# Fitting a minibinder to a mycobacterial toxin-antitoxin protein

How can one small protein satisfy both an exposed strand, with backbone groups open to hydrogen bonding, and a largely oily helical surface dotted with polar side chains? That is the problem posed by this target, a protein or domain from a toxin-antitoxin system of Mycobacteriaceae.

Target sequence: MPAHAKGERKAYTVRPPIEAVPLLEEKFAQSGVSSMAQYMADLLAIHAGRPDLVRELGKVDKEVLPLAM

Starting binder, 87 residues: MKGEIDFEFDGEMRTLTLSMEKDSFKVTGASDKERNAFKDEGVKFIQKGNALIAPLKDEIKFAEALGIPPMMVIMLLVILRVAQNAS

Predicted starting complex, target first:
Amino acid sequence: MPAHAKGERKAYTVRPPIEAVPLLEEKFAQSGVSSMAQYMADLLAIHAGRPDLVRELGKVDKEVLPLAM
Amino acid sequence: MKGEIDFEFDGEMRTLTLSMEKDSFKVTGASDKERNAFKDEGVKFIQKGNALIAPLKDEIKFAEALGIPPMMVIMLLVILRVAQNAS
Repeated sequence: MPAHAKGERKAYTVRPPIEAVPLLEEKFAQSGVSSMAQYMADLLAIHAGRPDLVRELGKVDKEVLPLAM
Repeated sequence: MKGEIDFEFDGEMRTLTLSMEKDSFKVTGASDKERNAFKDEGVKFIQKGNALIAPLKDEIKFAEALGIPPMMVIMLLVILRVAQNAS
């Protein structure tokens, strides 16, 4: 019943540093993981001390090489 | 690399600044009321100057002491760790 508030609620905002966004995107792009959502889920598994729950991070095909320069 | 949390505490809008360390996180800007809430919830922090150093294993207790969903604190800390390791 989200629209049925009686005026008692807590407000919060989490603000990562703006410079973290491109670094996170770069790490995601380098990881070979299929989506940012899966990347974050795998990072959370590692953070929780459960690397056994990682689905893709560190397990994707290593054939993906940078394009020739 | 520092992130911020804005939240309502005891009827006031508050801001704390967080940064990651290896097995702990650093908190700056905490008031006396917030420090007492951390102690009551069982966060085992060390005070160093104007900062608190809390063990990472207490991240959920830290969030609960502030009335913040733990996943929001956890996600911030994960982002901070990735960003620090990339820099």

All structures and effects of sequence changes here are inferred from computation, and none is measured.

At the start, the binder's strand 1 pairs with the target's backbone at Ala11, Thr13 and Arg15. Its helix 3 lies across target residues including Val14, Pro16, Leu24 and Leu44, while helix 2 reaches target His47. Every change is made in the binder, and each mutant is compared with the parent, the best design so far.

## The helical face and the strand edge

Q: In helix 3, Ile74 grazes target Leu44 and His47, while Leu77 has no lasting contact. Do I74G and L77I render the binder less effective at binding?

A: No, it is predicted to be more effective, and this mutant becomes the parent. Gly74 still grazes the same pair, and Ile77 brushes target His47. Binder Ile79 gains target Met40, while binder Leu56 leaves His47. The helix may settle differently, but neither change can be credited alone.

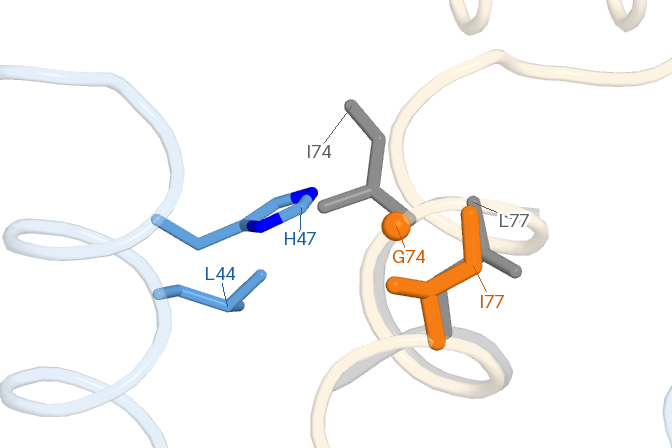
I74G and L77I beside target Leu44 and His47, with old side chains gray, new ones orange and target residues blue. Each close-up shows one of several predicted models, with close polar atoms joined by dashes; some don't hold up in repeat predictions, and the text doesn't count them.

Q: Binder Gly3 skims target Arg15 and Pro17, and loop residue Pro69 rests on target Tyr12. What is the net effect of G3D with P69M?

A: A large net loss in predicted binding. The mutant cannot be placed reliably on the target. Aspartate may crowd the strand, or the loop may miss proline's rigidity.

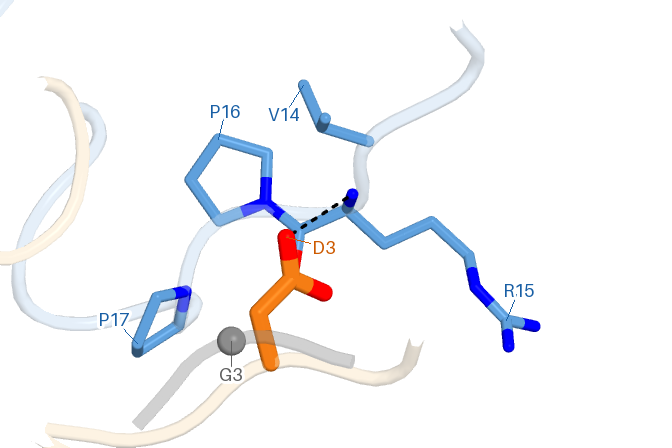
G3D near target Val14, Arg15, Pro16 and Pro17.

Q: Binder Glu8 makes a backbone hydrogen bond with target Ala11, and Glu59 in helix 2 lies against target His47 and hydrogen-bonds to it. If the parent acquires E8R and E59R, which way does binding move?

A: Downward, the prediction says. Arg8 keeps the backbone bond, and binder Phe7 gains target Tyr12. Arg59 bonds to the backbone of His47 but no longer packs against that residue. The lost packing or the two charge reversals could be responsible.

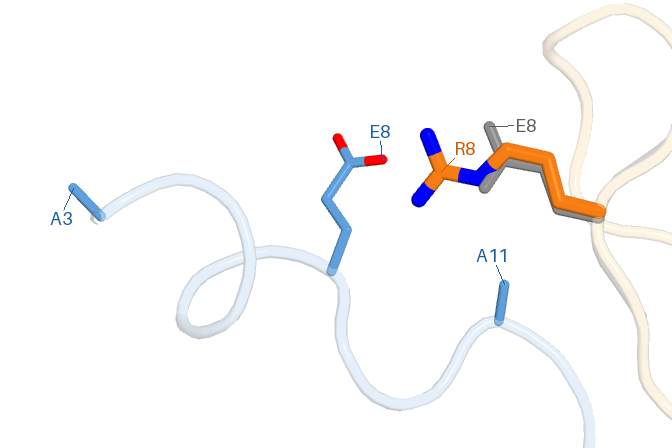
E8R with the target's Ala3, Glu8 and Ala11.

Q: Binder Asp6 pairs with the backbone of target Thr13 and forms a salt bridge with target Arg15, while Glu59 holds target His47. Is D6E with E59K affinity-enhancing, affinity-reducing or neutral?

A: Affinity-reducing, as modelled. No dependable bound arrangement emerges, so contacts cannot explain the loss. Lysine may be a poor partner for the histidine, since its charged amino group cannot accept a hydrogen bond.

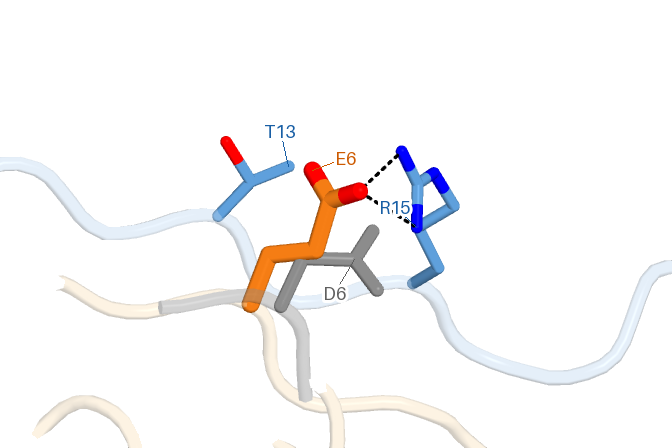
D6E beside target Thr13 and Arg15.

Q: Assume D6M and E59V replace those same partners of target Thr13, Arg15 and His47. Is binding predicted to drop?

A: Yes, it is predicted to drop steeply, and the binder's position becomes uncertain. Methionine cannot form the salt bridge and valine has no side-chain hydrogen bond to offer, so two polar attachments probably go at once.

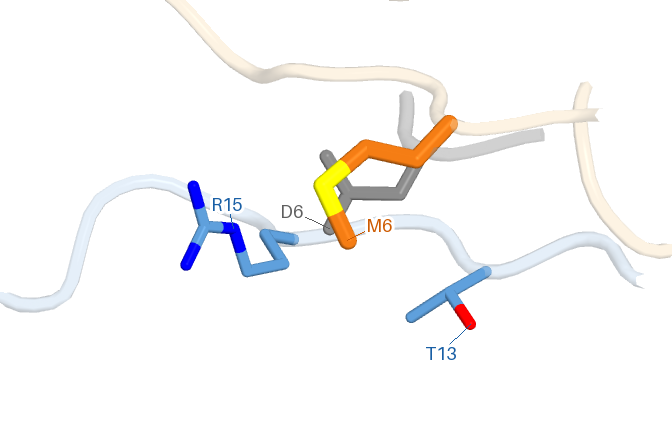
D6M beside target Thr13 and Arg15.

Q: Binder Glu8 bonds to the backbone of target Ala11, and Asn85, near the end of helix 3, has no regular partner. Would you expect E8P and N85E to loosen the binder's hold?

A: No, the modelled hold tightens, and both changes are kept. Pro8 gives up the backbone bond and rests on target Tyr12, while Glu85 just reaches target Lys27. Binder Asp6, Phe7 and Met13 gain packing on target Thr13, Tyr12 and Ala11, respectively. This closer fit plausibly outweighs the lost bond, and charge attraction to Lys27 may help.

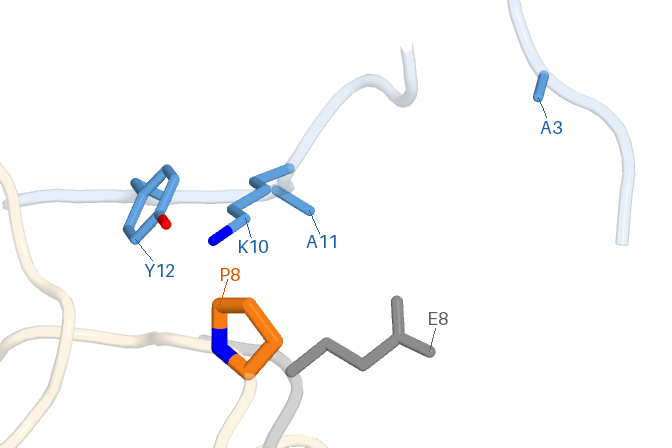
E8P near target Lys10, Ala11 and Tyr12.

## Around the target's strand and Pro16

Q: Binder Glu59 engages target His47, and Ile79 in helix 3 sits against target Pro16 and Met40. Do E59S and I79Y make the binder less effective?

A: Yes, it is predicted to bind less well. Ser59 retains the hydrogen bond without the packing. Tyr79 keeps Pro16 but trades Met40 for target Ala20, Val21 and Leu24. Neighbouring contacts reshuffle, with binder Val78 moving from target His47 to Met40 and binder Val82 from target Leu43 to Leu23. The bulky ring may be displacing the helix.

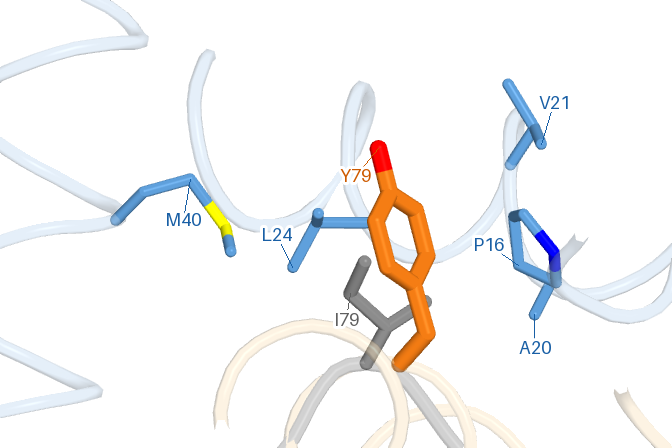
I79Y among target Pro16, Ala20, Val21, Leu24 and Met40.

Q: In strand 1, Asp6 contacts target Thr13 and Arg15, and Pro8 leans on target Tyr12. What is the net effect of altering the parent with D6E and P8D?

A: A net loss in computed binding. Glu6 keeps the backbone bond and salt bridge but stops packing on Thr13. Asp8 regains the bond to target Ala11 and leaves Tyr12. Binder Glu4, Gly67 and Met72 also lose contacts, suggesting that a snug fit here is worth more than the recovered bond.

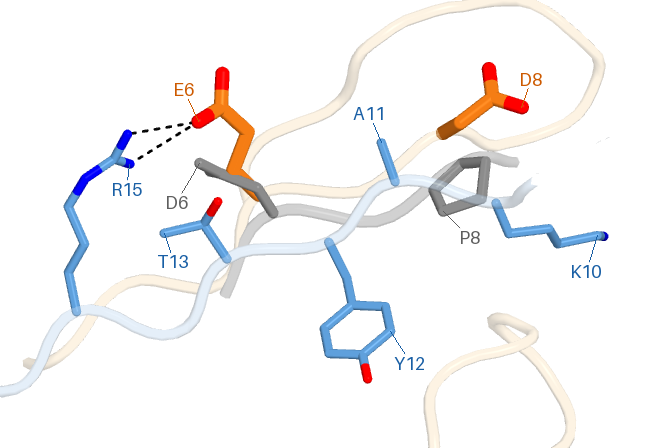
D6E and P8D along target Ala11, Tyr12, Thr13 and Arg15.

Q: Binder Lys2 lightly touches target Pro17, and Asp6 holds target Thr13 and Arg15. Supposing the parent takes on K2P and D6E, where does binding go?

A: Probably nowhere: predicted binding stays about flat, and the parent is retained. Pro2 touches Pro17 just as lightly. Glu6 preserves the polar bonds, though its packing on Thr13 goes, as does that of binder Glu4 on Arg15. Unless K2P compensates, the longer acid is tolerated, which casts suspicion on its earlier companions, E59K and P8D.

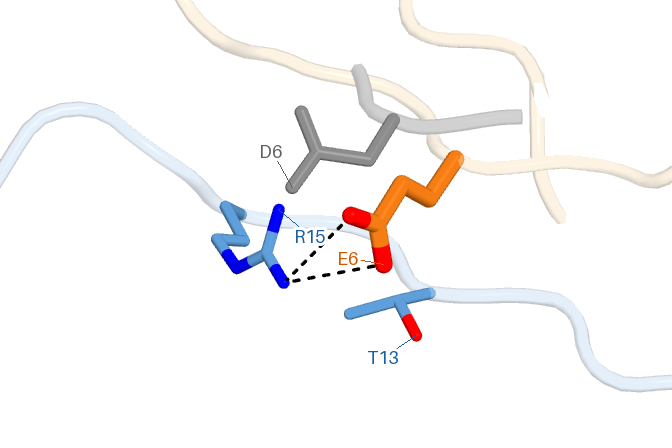
D6E with target Thr13 and Arg15.

Q: Binder Met1 covers target Pro17, Glu19 and Ala20. Glu4 grips target Arg15 through backbone pairing, packing and a salt bridge, and Pro8 meets target Tyr12. How would you classify the effect of M1V, E4A and P8I on affinity?

A: Strongly affinity-reducing, by prediction. The complex is too uncertain to read contacts from. Alanine cannot keep the salt bridge, but valine's shorter reach or the loss of proline's shape could also matter.

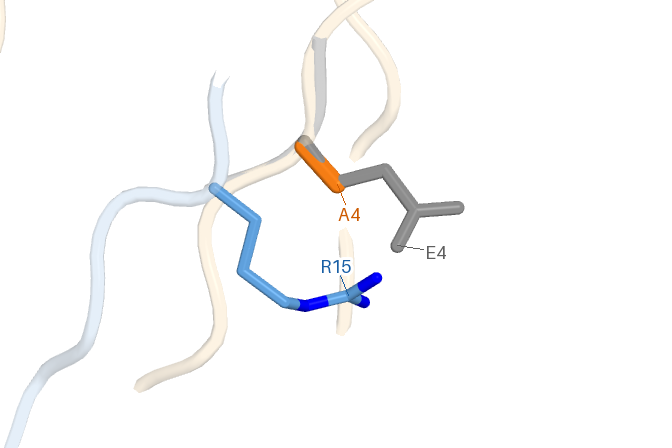
E4A opposite target Arg15.

Q: In helix 3, Met72 lies over target Tyr12, Thr13 and Val14, and Leu76 over target Val14 and Pro16. Assuming M72F and L76H are introduced, is binding predicted to fall?

A: Yes, the predicted fall is large, with no trustworthy placement of the binder. A stiff ring replaces flexible methionine and a polar ring replaces leucine, and either might disrupt this close hydrophobic fit.

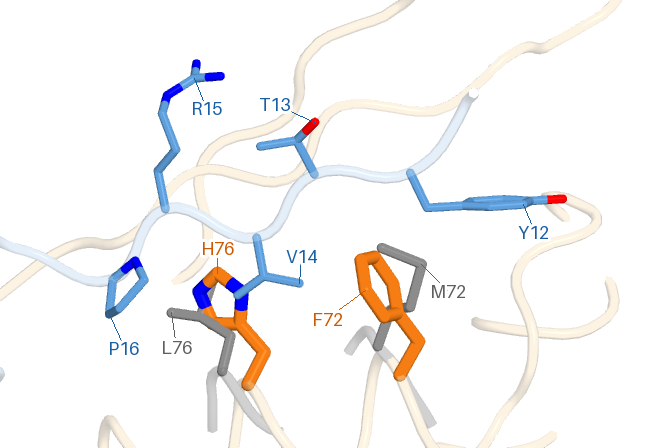
M72F and L76H facing the target from Tyr12 to Pro16.

## Helix 2, the loops and the flanking contacts

Q: Binder Glu59 bonds to and lies against target His47, loop residue Gly67 bonds through its backbone to target Tyr12, and Met71 in helix 3 currently has no stable contact. Would you expect E59S, G67R and M71L to loosen the hold?

A: No, the computed hold is tighter, and this is the new parent. Ser59 and Arg67 preserve the hydrogen bonds, and Leu71 settles on target Leu44. That hydrophobic contact is a plausible, though unisolated, source of the gain. Serine's acceptance here suggests that Tyr79 is the liability in the earlier E59S mutant.

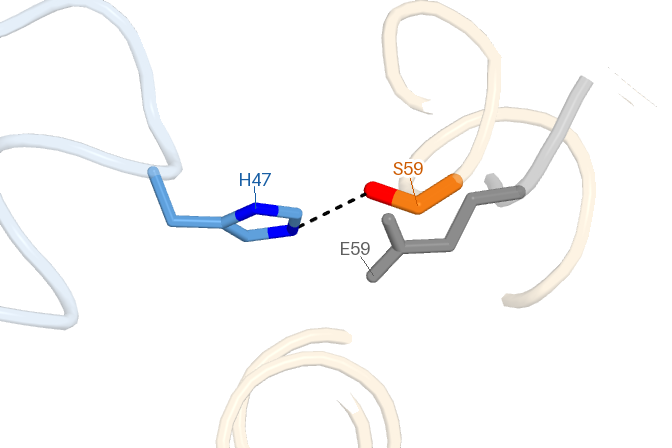
E59S next to target His47.

Q: Binder Glu4 holds target Arg15, and Arg81 in helix 3 only grazes target His47. Do E4D and R81W leave the binder less effective?

A: Yes, less effective in the prediction. Asp4 keeps every kind of contact with Arg15, and Trp81 skims target Leu43 and Ile46. Binder Leu56 and Val78 even gain target His47 and Met40, respectively. The contacts do not explain this loss.

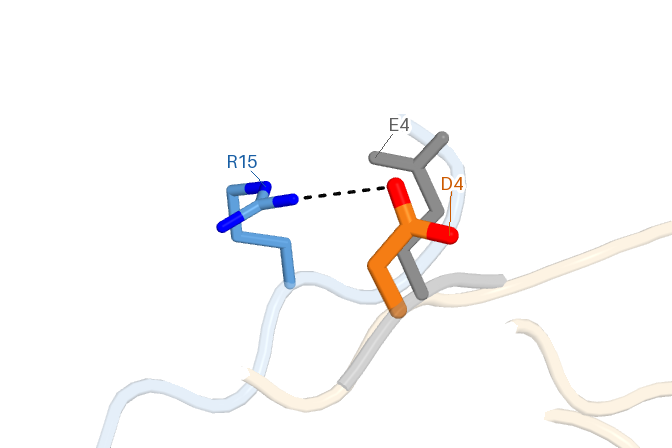
E4D next to target Arg15.

Q: In strand 1, Gly3 brushes target Arg15, Pro16 and Pro17, and Ile5 brushes target Thr13 and Val14. What net effect do G3I and I5N have?

A: A heavy net loss in modelled binding, and no clear bound position. Both replacements of Gly3 accompany large losses, so there may be little room for a side chain. Asparagine could also unsettle the strand, a shape that isoleucine favors.

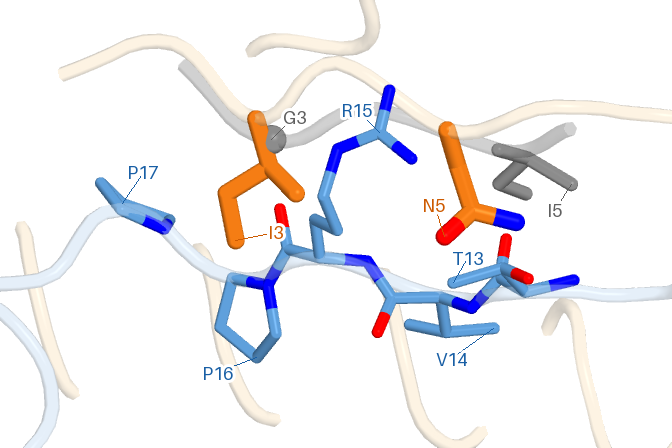
G3I and I5N laid onto the parent's pose, beside the target from Thr13 to Pro17.

Q: Binder Ser59 hydrogen-bonds to target His47, and Ala86, at the tip of helix 3, nestles against target Leu23 and Lys27. If the parent acquires S59A and A86Q, in which direction does binding move?

A: Sharply downward, as computed. Ala59 makes no lasting contact, and Gln86 keeps only Lys27. Binder Ile77 loses target His47, and binder Ala83 loses target Leu23. Removing the hydroxyl and enlarging the helix tip may weaken both areas.

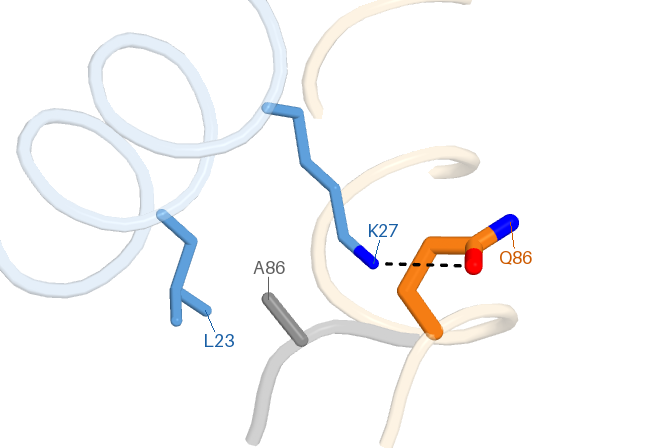
A86Q beside target Leu23 and Lys27.

Q: The binder's Lys22, in a loop, and Phe38, in helix 1, have no consistent contact with the target. Does K22R with F38L count as affinity-enhancing, affinity-reducing or neutral?

A: Affinity-enhancing, by prediction, and both changes carry forward. Neither new residue engages the target. Binder Ile60 gains target Ala48, while binder Arg67 loses its bond to target Tyr12. An adjustment within the binder's fold is possible, but the contacts give no clear explanation.

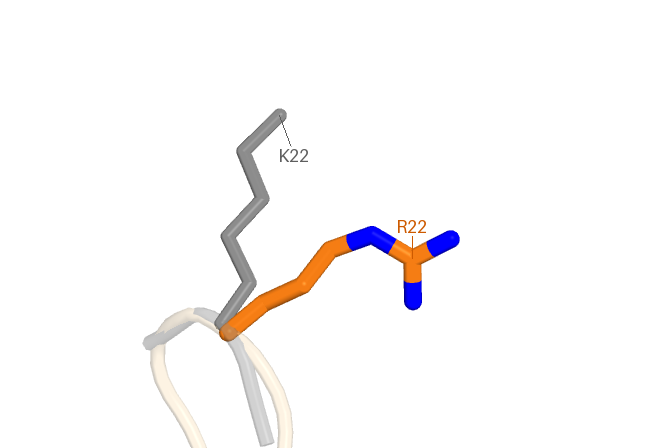
K22R, with no target residue close enough to be drawn.

## Along helix 3

Q: Binder Ile68, in the loop before helix 3, skims target Tyr12, and Leu80 rests on target Pro17. Assume I68N and L80F are made: is binding predicted to drop?

A: Yes, it is predicted to drop a long way, and the mutant has no well-defined placement. Asparagine may destabilize the loop, or phenylalanine may be too bulky against Pro17.

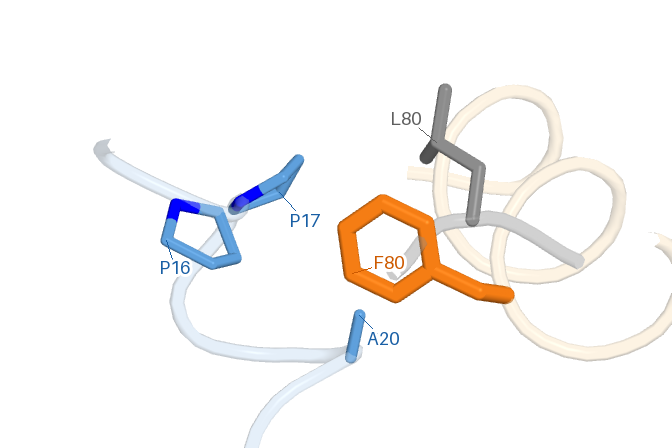
L80F near target Pro16, Pro17 and Ala20.

Q: The binder's loop residue Asp58 has no regular target partner, Ser59 bonds to target His47, and Ile79 meets target Pro16 and Met40. Would D58Q, S59E and I79L be expected to loosen the hold?

A: Yes, the modelled hold loosens greatly. Gln58 remains unengaged, Glu59 both bonds to and packs against His47, and Leu79 adds target Leu24. Binder Ile60 loses target Ala48, which hardly explains so large a fall. Isoleucine's particular shape may matter at position 79, since tyrosine there also accompanies a loss.

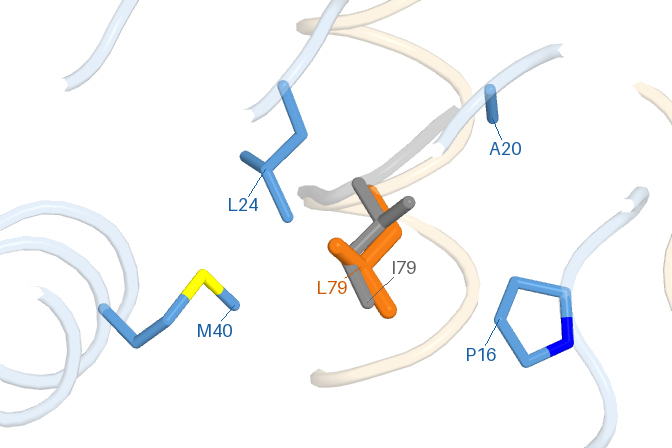
I79L among target Pro16, Ala20, Leu24 and Met40.

Q: Binder Leu71 touches target Leu44, Val78 sits among target Leu43, Leu44 and His47, and Ala86 meets target Leu23 and Lys27. Do L71V, V78L and A86F render the binder less effective?

A: Yes, it is predicted to be far less effective. Val71 scarcely reaches Leu44, Leu78 keeps the same partners, and Phe86 adds target Glu26. Binder Ile77 and Val82 lose target His47 and Leu43, respectively. The larger side chains may prop the helix away while the smaller one leaves a gap.

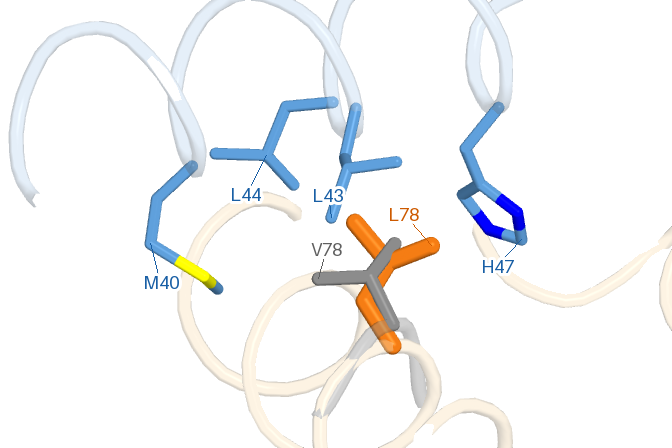
V78L among target Met40, Leu43, Leu44 and His47.

## The interface as a whole

The best design carries E8P, K22R, F38L, E59S, G67R, M71L, I74G, L77I and N85E, and is predicted to bind far better than the starting binder.

Final sequence: MKGEIDFPFDGEMRTLTLSMERDSFKVTGASDKERNALKDEGVKFIQKGNALIAPLKDSIKFAEALRIPPLMVGMLIVILRVAQEAS

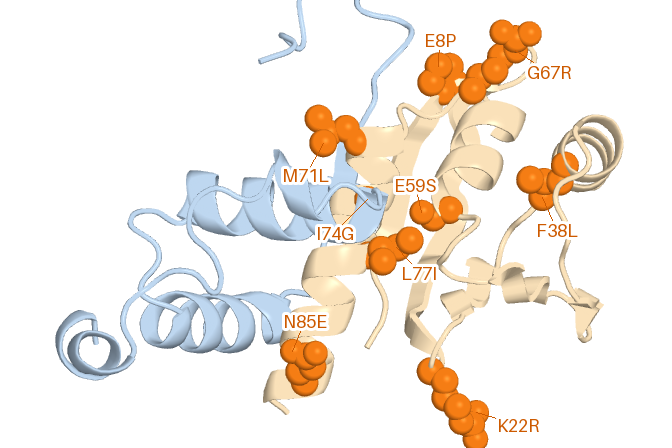
The final complex, with the target pale blue, the binder pale orange and side chains that differ from the start as orange spheres.

Every mutant combines changes, so preferences at single positions remain inferences. Along the target's strand, the predictions favor backbone pairing with Thr13 and Arg15, supported by binder acids facing Arg15: glutamate at position 4, and aspartate or probably glutamate at 6. They also favor keeping binder Gly3 and Ile5, with Phe7 and Pro8 against target Tyr12.

Across the oily surface, they favor closely sized, non-aromatic side chains. Binder Leu71 and Met75 cover target Leu44, binder Met72 and Leu76 cover target Val14, and binder Ile79 and Leu80 meet target Pro16 and Pro17. Valines at 78 and 82 and alanines at 83 and 86 complete this face. Target His47 appears best served by a hydrogen-bonding partner, such as serine, at binder position 59.

The predictions argue against enlarging the packed face of helix 3, removing the acids opposite target Arg15, or making binder position 59 basic or nonpolar. They favor an even fit along strand and helix over extra contacts from a bulky side chain.